The target was an amidohydrolase from Pseudomonadota.

Target sequence: MIGAHLYPHWFDLPPDHAKYYPFYAKCCELGVPIQMQVGQSMVYAKEQPMRSVGRPILLDGIACDFPELKLIGIHVGIPWTDEMIAMAWKHENVFIGSDAHSPKYWPPAFVNYINSYGQDKVLFGTDFPVLGFKRTMDEVLALGLRADPLRKFLRDNALRVYAIK

Starting minibinder sequence: SRRFTVTVFPLDDDGPFNLEHLREQAERLDELIEPLVRRSGDPRIHTFTFRSSDGRPVTFVVLIIRN

Computed backbone of the complex, before any changes:
């Protein structure tokens, strides 16, 4: 198993809820990174509206309790990008996934983070079928990232976080 | 309604990271994603090797995780 995914909005339980701790412990034991759906849920069904229970600040306790568990906050953590960056900066085991949102709409602070002190922390990703690879890559290239941060963002960080040889 | 985080990058280590290898194959790689998503269990790594315009084989990783 290369990676796992947790969807707290679906379960209507914040990611730091005790019910998830057995799952976190198992992923930690197996050395498997978790993609954490954080940020707002964009899913709305009038009959069953989905709450946004996953603010990135809630990763703090999990990262403290499981320091060997790799946590990837996906969707840039939008609209709480400042919390997402804070969690990735504080914790060696917290990373950011850049899927779900077109790069041209990323907050400027996030683009600066990729291009500066966060260059080891952010993983390129798309969101099929919502965002295609080619379009997303073209928009990333238009951001004008420096060569080393761009290489890390597009490849090296994913190789390291997912332990791909 | 299923959505997938998809990451694509070159694995060729014959030299420095070559963004032009990725640019050359981007459209082809983009077209491969839908068939891979339909066939694959999650999570999955796939590799593809294409000959670049400079004649060298370049291997690409396609990583797919259901979200």
């Amino acid at each position: 198993m290369i990676g796992a995914h947790l969807y707290p909005h679906w379960f209507d339980l914040p990611p730091d809820h005790a019910k998830y701790y057995p799952f976190y412990a198992k992923c930690c034991e197996l050395g498997v990174p978790i993609q954490m759906q954080v940020g707002q849920s964009m899913v709305y069904a009038k009959e069953q509206p989905m709450r946004s229970v996953g603010r990135p600040i809630l990763l703090d306790g999990i990262a403290c309790d499981f320091p060997e568990l790799k946590l990837i906050g996906i969707h840039v953590g939008i609209p709480w990008t400042d919390e997402m960056i804070a969690m990735a900066w504080k914790h060696e085991n917290v990373f950011i996934g850049s899927d779900a949102h077109s790069p041209k709409y990323w907050p400027p602070a996030f683009v600066n983070y990729i291009n500066s002190y966060g260059q080891d922390k952010v993983l390129f990703g798309t969101d099929f079928p919502v965002l295609g690879f080619k379009r997303t890559m073209d928009e990333v290239l238009a951001l004008g990232l420096r060569a080393d941060p761009l290489r890390k963002f597009l490849r090296d960080n994913a190789l390291r976080v997912y332990a791909i040889k | 309604s299923r959505r997938f985080t998809v990451t694509v990058f070159p694995l060729d280590d014959d030299g420095p990271f070559n963004l032009e290898h990725l640019r050359e194959q981007a459209e082809r790689l983009d077209e491969l994603i839908e068939p891979l998503v339909r066939r694959s269990g999650d999570p999955r790594i796939h590799t593809f090797t294409f000959r670049s315009s400079d004649g060298r084989p370049v291997t690409f990783v396609v990583l797919i995780i259901r979200n």

All structures and outcomes were computed rather than measured, with each effect obtained by comparing predicted interfaces.

## Mutant 1

The first mutant combined L11N and N67Q. Binder loop residue Leu11 had grazed target Leu159, and the terminal Asn67 had rested against target His5. Engineered into the starting design, the edits tightened predicted binding, and this mutant became the reference.

Asn11 remained peripheral, while Gln67 added hydrogen bonds to target His75, Asp99 and Asp127. The longer amide probably reached polar groups beyond the range of asparagine, although neither edit was tested alone.

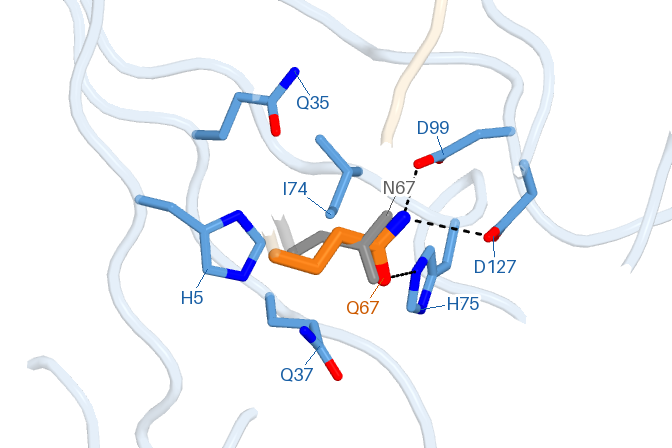
N67Q near target His5, His75, Asp99 and Asp127, with the old side chain gray, the new one orange and target residues blue. Only one of the repeated predictions is pictured each time, with dashes for its possible hydrogen bonds; the text follows the consensus of the predictions, so the two can differ.

## Mutant 2

R66L replaced a third-strand arginine that had skimmed target His5, and Q67N shortened the hydrogen-bonding glutamine. Predicted affinity fell sharply relative to the reference.

Leu66 made no lasting contact, and Asn67 bonded only to target His5. The binder shifted, and its Val6 lost backbone pairing with target Thr126. Losing the terminal polar network may have contributed.

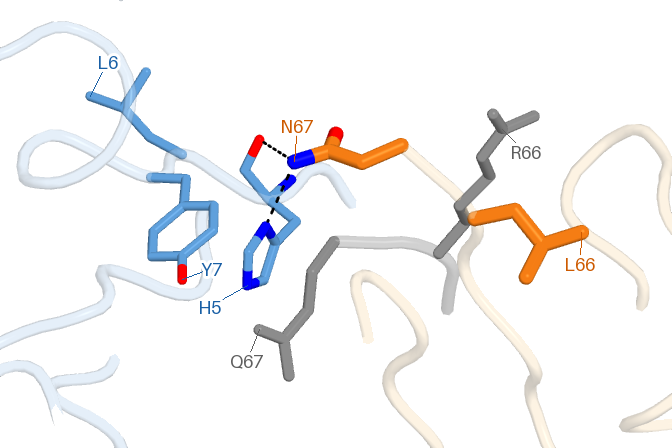
Q67N and R66L near target His5, Leu6 and Tyr7, with the old binder laid onto the new pose.

## Mutant 3

F17N removed a loop phenylalanine that had lain against target Arg151, Leu154 and Arg155, while Q67L removed the amide bonded to target His75, Asp99 and Asp127. Binding was predicted to be far looser than in the reference.

The binder could not be placed reliably, so no new contacts could be assigned. Losing both an aromatic anchor and a polar one was a plausible cause.

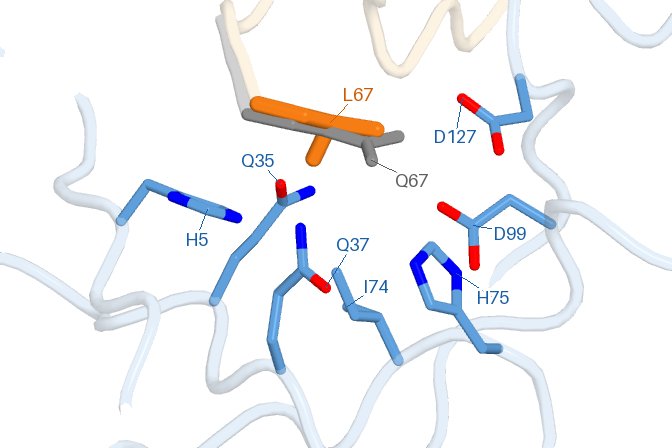
Q67L with target His5, His75, Asp99 and Asp127.

## Mutant 4

R2K altered a loop residue at the fringe of target Phe128 and Pro129. F4Q replaced a first-strand residue that had met target Phe128 through both its ring and its backbone. Under these edits, modelled binding was much worse.

Lys2 only brushed target Val43. Gln4 instead contacted target Gln35, Ile74 and Asp127, and binder Arg3 lost its salt bridge to Asp127. The start of the strand appeared to have slipped from its original seat.

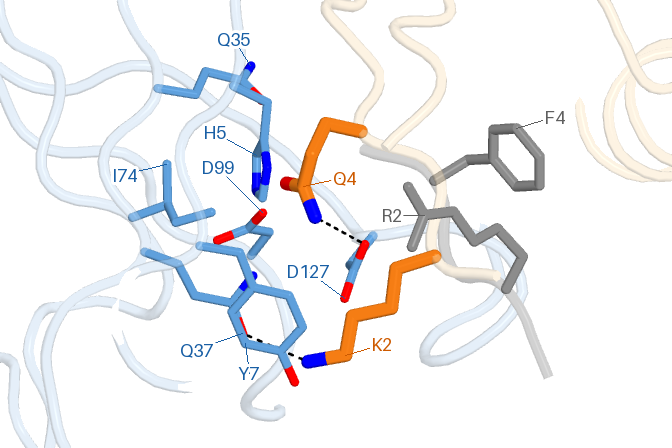
F4Q and R2K near target Gln35, Ile74 and Asp127.

## Mutant 5

R3K was paired with F17G. Binder Arg3 had formed a salt bridge with target Asp127 and leaned on Val130, while Phe17 had covered the target helix around Leu154. The binder was now predicted to bind much less readily.

Lys3 kept the Val130 contact but lost the salt bridge, and Gly17 had no side chain with which to cover the helix. Either loss could have been costly.

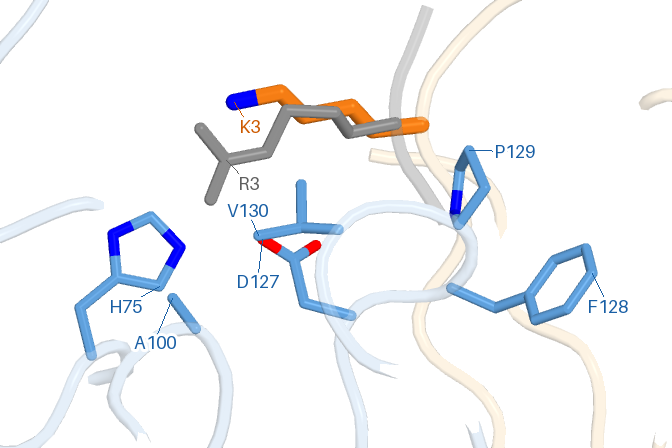
R3K with target Asp127, Phe128 and Val130.

## Mutant 6

T5N changed a first-strand threonine hydrogen-bonded to target Gln35 and Asp99, and F17W enlarged the ring beside target Arg151, Leu154 and Arg155. The predicted grip on the target loosened greatly.

Both new residues retained these partners, so their contacts did not readily explain the size of the loss. Asparagine generally suits strands less well than threonine, and the larger ring may have fitted less comfortably.

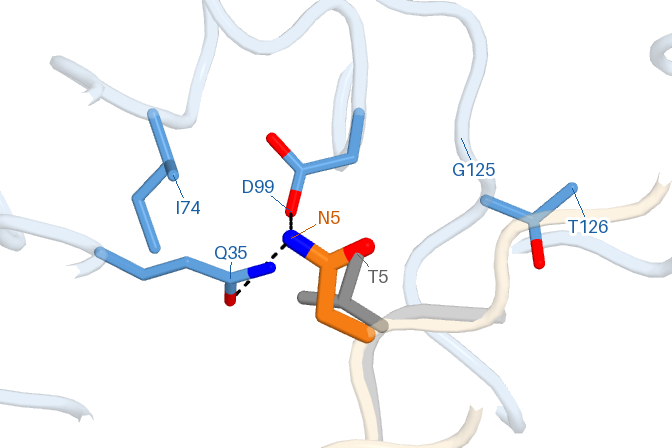
T5N with target Gln35, Asp99 and Thr126.

## Mutant 7

N11Q lengthened a loop residue lightly touching target Leu159 and Lys165, and Q67L again replaced the hydrogen-bonding terminal amide. Engineered into the reference, the pair greatly loosened predicted binding.

Gln11 stayed at the margin. Leu67 lay against target His5 and His75 but could form no side-chain hydrogen bonds, and binder Thr5 lost contact with target Gln35. A hydrocarbon probably suited this polar site poorly.

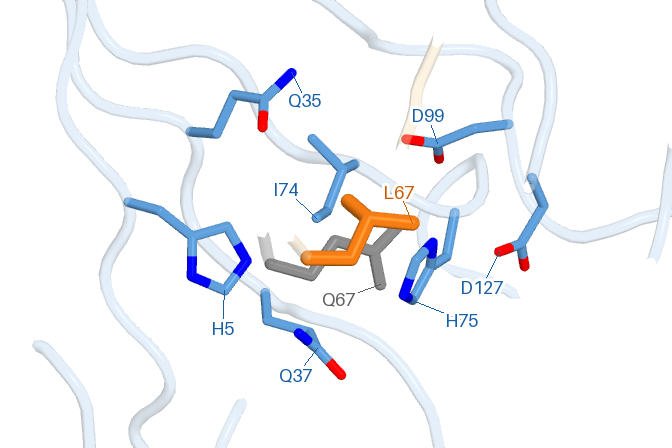
Q67L among target His5, His75, Asp99 and Asp127.

## Mutant 8

This mutant carried D30N, I33L and Q67R. In the binder helix, Asp30 had bonded to the backbone of target Phe133 and Lys134, and Ile33 had touched target Phe128 and Phe133. Gln67 had occupied the polar site. Computed affinity decreased steeply.

Asn30 and Leu33 preserved their contacts, whereas Arg67 had no stable partner. This pointed to position 67, where arginine may have been too large despite the nearby target aspartates.

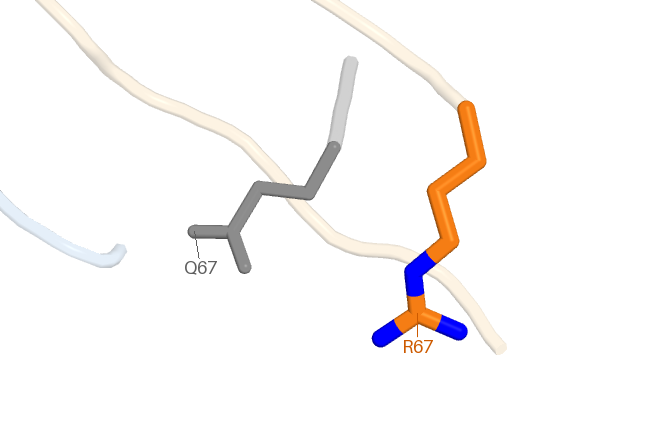
Q67R, with the old binder laid onto the new pose and no target residue close enough to be drawn.

## Mutant 9

F9I replaced a first-strand ring resting on target Arg155 and Leu159, and D12P changed a loop residue without a persistent partner. The mutant was predicted to bind more loosely than the reference.

Ile9 added target Ala158, and Pro12 reached Leu159. However, binder Thr7 lost its packing against target Phe124, and binder Ile33 left target Phe128 and Phe133. These losses may have outweighed the local gains.

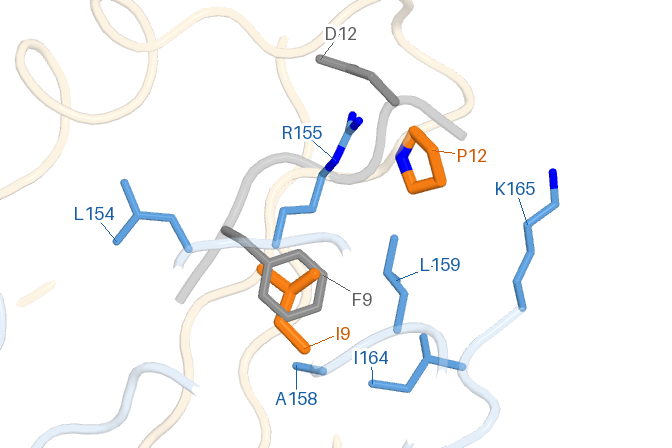
F9I and D12P near target Arg155, Ala158 and Leu159.

## Mutant 10

F9I was next combined with L19V, which shortened a helix residue touching target Leu141. Under this pair, predicted binding was worse.

Val19 still met Leu141, and Ile9 again reached target Ala158. The packing of binder Thr7 against target Phe124 was again lost, as was the bond from binder Gln67 to target Asp99. The smaller residue at position 9 may have subtly reseated the strand.

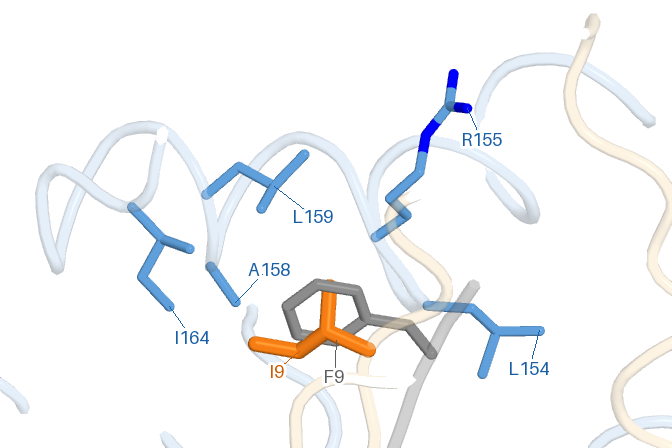
F9I with target Arg155, Ala158 and Leu159.

## Mutant 11

F4L replaced the ring paired with target Phe128, and P43T altered a loop residue that had grazed target Ile2 and Gly3. The resulting binder was expected to bind far less readily.

Thr43 made no sustained contact. Like Gln4 before it, Leu4 lay against target Gln35 and Ile74 instead of Phe128, and binder Thr5 lost its bonds to Gln35 and Asp99. Hydrophobicity alone seemed insufficient at position 4.

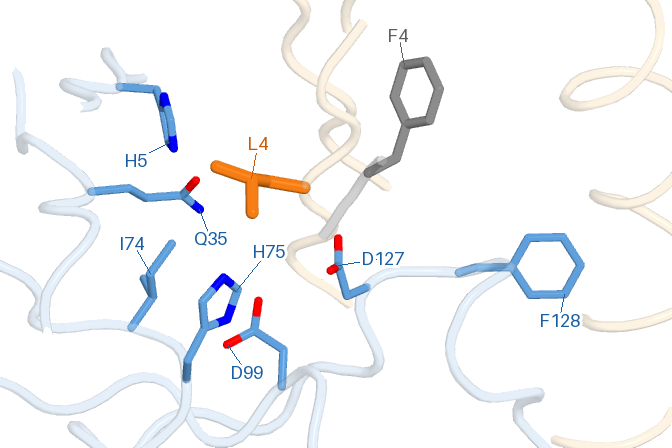
F4L with target Gln35, Ile74 and Phe128.

## Mutant 12

R3Y removed the salt-bridge partner of target Asp127, while V8L enlarged a strand residue against target Phe133. The modelled grip loosened greatly.

The binder moved, leaving Tyr3 only glancing off Asp127 and Leu8 weakly touching target Leu154 and Arg155. Backbone pairing between binder Phe4 and target Phe128 also disappeared. The lost charge and the added bulk could each have disturbed the strand.

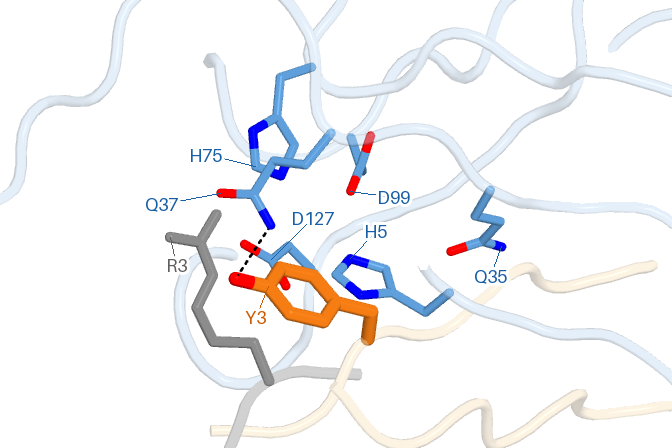
R3Y near target His75, Asp99 and Asp127, with the old binder laid onto the new pose.

## Mutant 13

F9I, at the contact with target Arg155 and Leu159, was paired with D12N, which neutralized an unengaged loop aspartate. Engineered into the reference, these edits loosened predicted binding.

Asn12 remained unengaged and Ile9 added target Ala158, but binder Thr7 and Ile33 lost the same packing as in mutant 9. Similar losses with different accompanying edits implicated F9I in this background.

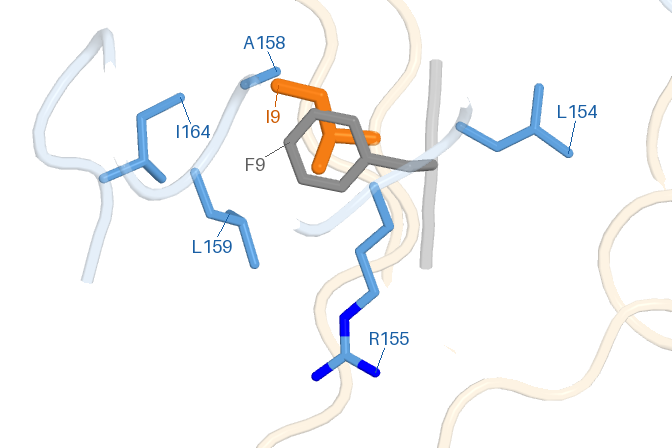
F9I beside target Arg155, Ala158 and Leu159.

## Mutant 14

Here F9I was joined by T7Y and I45K. First-strand Thr7 had touched target Phe124 and bonded to its backbone, and second-strand Ile45 had contacted target Ile164. Predicted affinity increased, and all three edits entered the reference.

Tyr7 spread across target Leu123, Phe124, Gly125 and Tyr162 and hydrogen-bonded to Gln35. Ile9 contacted target Arg155, Ala158 and Leu159, while Lys45 met target Ile2. Tyrosine was the likeliest source of the gain, since its ring supplied packing where earlier Ile9 mutants had lost it, but its effect was not isolated.

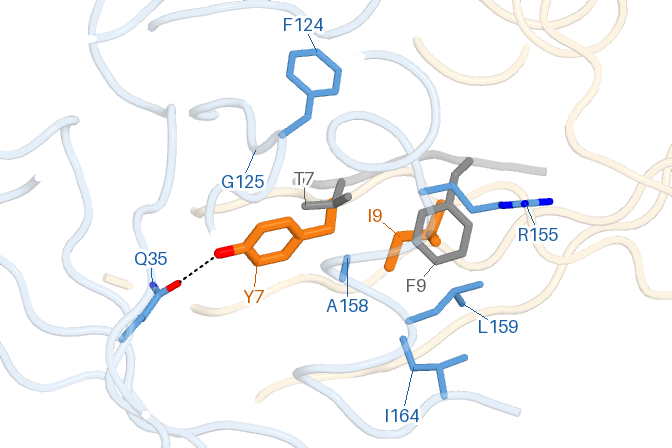
T7Y and F9I with target Gln35, Phe124, Gly125, Arg155 and Leu159.

## Mutant 15

P16R and P43S replaced loop prolines that had lightly touched target Arg155 and target Ile2 and Gly3, respectively. Binding was predicted to be tighter, and both edits were carried into the reference.

Ser43 had no regular partner, but the backbones of binder Gly15 and Arg16 now hydrogen-bonded to target Arg155. Removing the proline ring may have freed this loop to approach the target, a benefit that would not require the new positive charge.

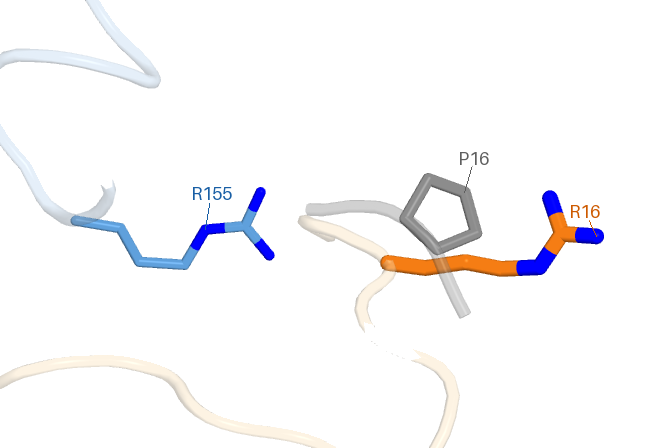
P16R beside target Arg155.

## Mutant 16

L19V shortened the helix residue against target Leu141, and K45R changed a lysine that by then only skimmed target Ile2. Under these edits, predicted binding was essentially unaffected, and the reference was retained.

Val19 kept its contact, and Arg45 brushed target Ile2 and Ile164. Both conservative replacements appeared to be tolerated.

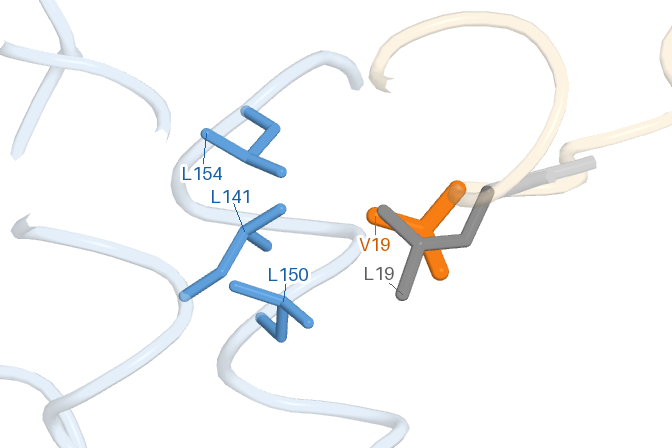
L19V with target Leu141, Leu150 and Leu154.

## Mutant 17

P10Q replaced a first-strand proline resting on target Arg155, alongside L19V at the Leu141 contact. The binder was predicted to bind about as before, so neither edit was kept.

Gln10 only grazed target Arg155 and Leu159, while Val19 still reached Leu141. The proline contact probably contributed little.

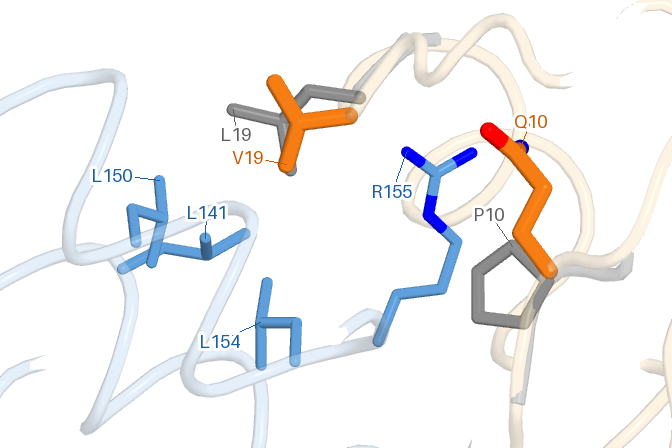
L19V and P10Q near target Leu141, Leu154 and Arg155.

## Mutant 18

R3K altered the salt bridge to target Asp127, and V8L enlarged the strand residue against target Phe133. The predicted grip loosened greatly.

Lys3 again failed to form the bridge, suggesting that the reach and shape of arginine mattered beyond its charge. Leu8 retained Phe133, but binder Leu29 lost it, so crowding may also have contributed.

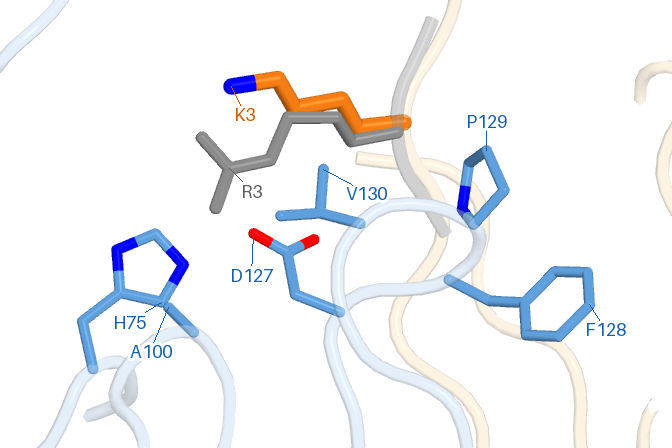
R3K beside target Asp127, Phe128 and Val130.

## Mutant 19

D12N changed the unengaged loop aspartate, and K45R the lysine at the edge of target Ile2. Engineered into the reference, the pair roughly preserved predicted binding and was not adopted.

Asn12 still lacked a partner, and Arg45 only brushed target Ile2 and Ile164, consistent with both positions being peripheral.

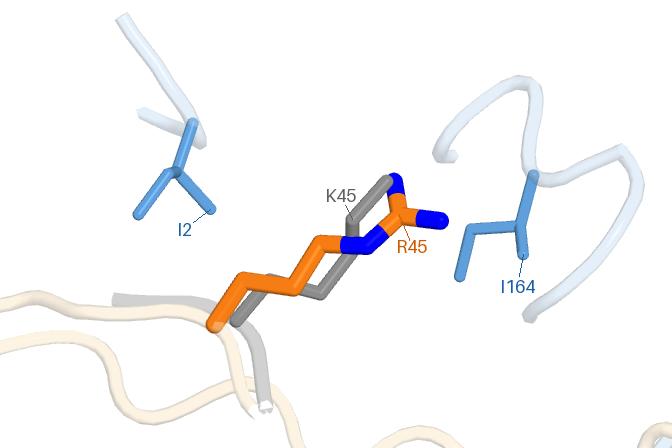
K45R near target Ile2 and Ile164.

## Final design and target preferences

Mutant 15 was the best design, carrying T7Y, F9I, L11N, P16R, P43S, I45K and N67Q. It was predicted to bind far better than the starting design, with a confidently modelled interface.

Final sequence: SRRFTVYVIPNDDDGRFNLEHLREQAERLDELIEPLVRRSGDSRKHTFTFRSSDGRPVTFVVLIIRQ

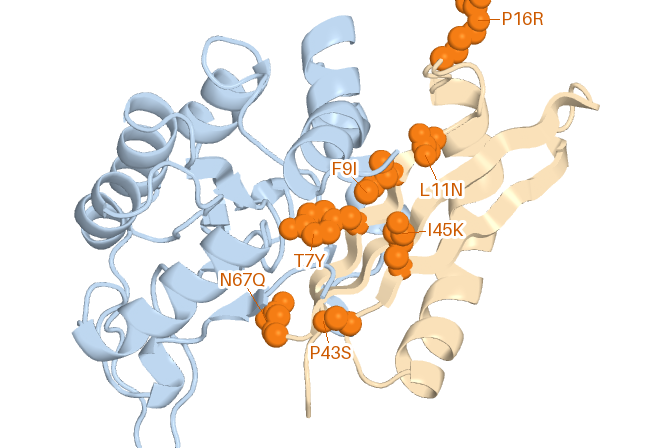
The final complex, with the target pale blue, the binder pale orange and side chains differing from the start shown as orange spheres.

The predictions favored a first binder strand whose backbone paired with target Thr126 and Phe128. Along this stretch, they favored Arg3 for the salt bridge to target Asp127, an aromatic Phe4 against Phe128, a small polar Thr5 at Gln35 and Asp99, Tyr7 across the Phe124 patch, and a compact Val8 against Phe133. Binder Gln67 supplied a neutral amide of suitable length for the polar site around target Asp99 and Asp127.

On the target helix bearing Arg155, the predictions favored binder Phe17 and a preceding loop able to offer backbone hydrogen bonds. The binder helix covered target Phe133, Met137 and Leu141, with valine or leucine acceptable at position 19. Binder positions 10, 12 and 45 also tolerated the changes made in the final background.

Because edits were always combined, individual preferences remained inferences. The predictions argued against lysine or tyrosine at binder position 3, non-aromatic residues at 4, asparagine at 5, leucine at 8, and asparagine, glycine or tryptophan at 17. They also disfavored isoleucine at 9 while threonine occupied 7, and asparagine, leucine or arginine in place of Gln67.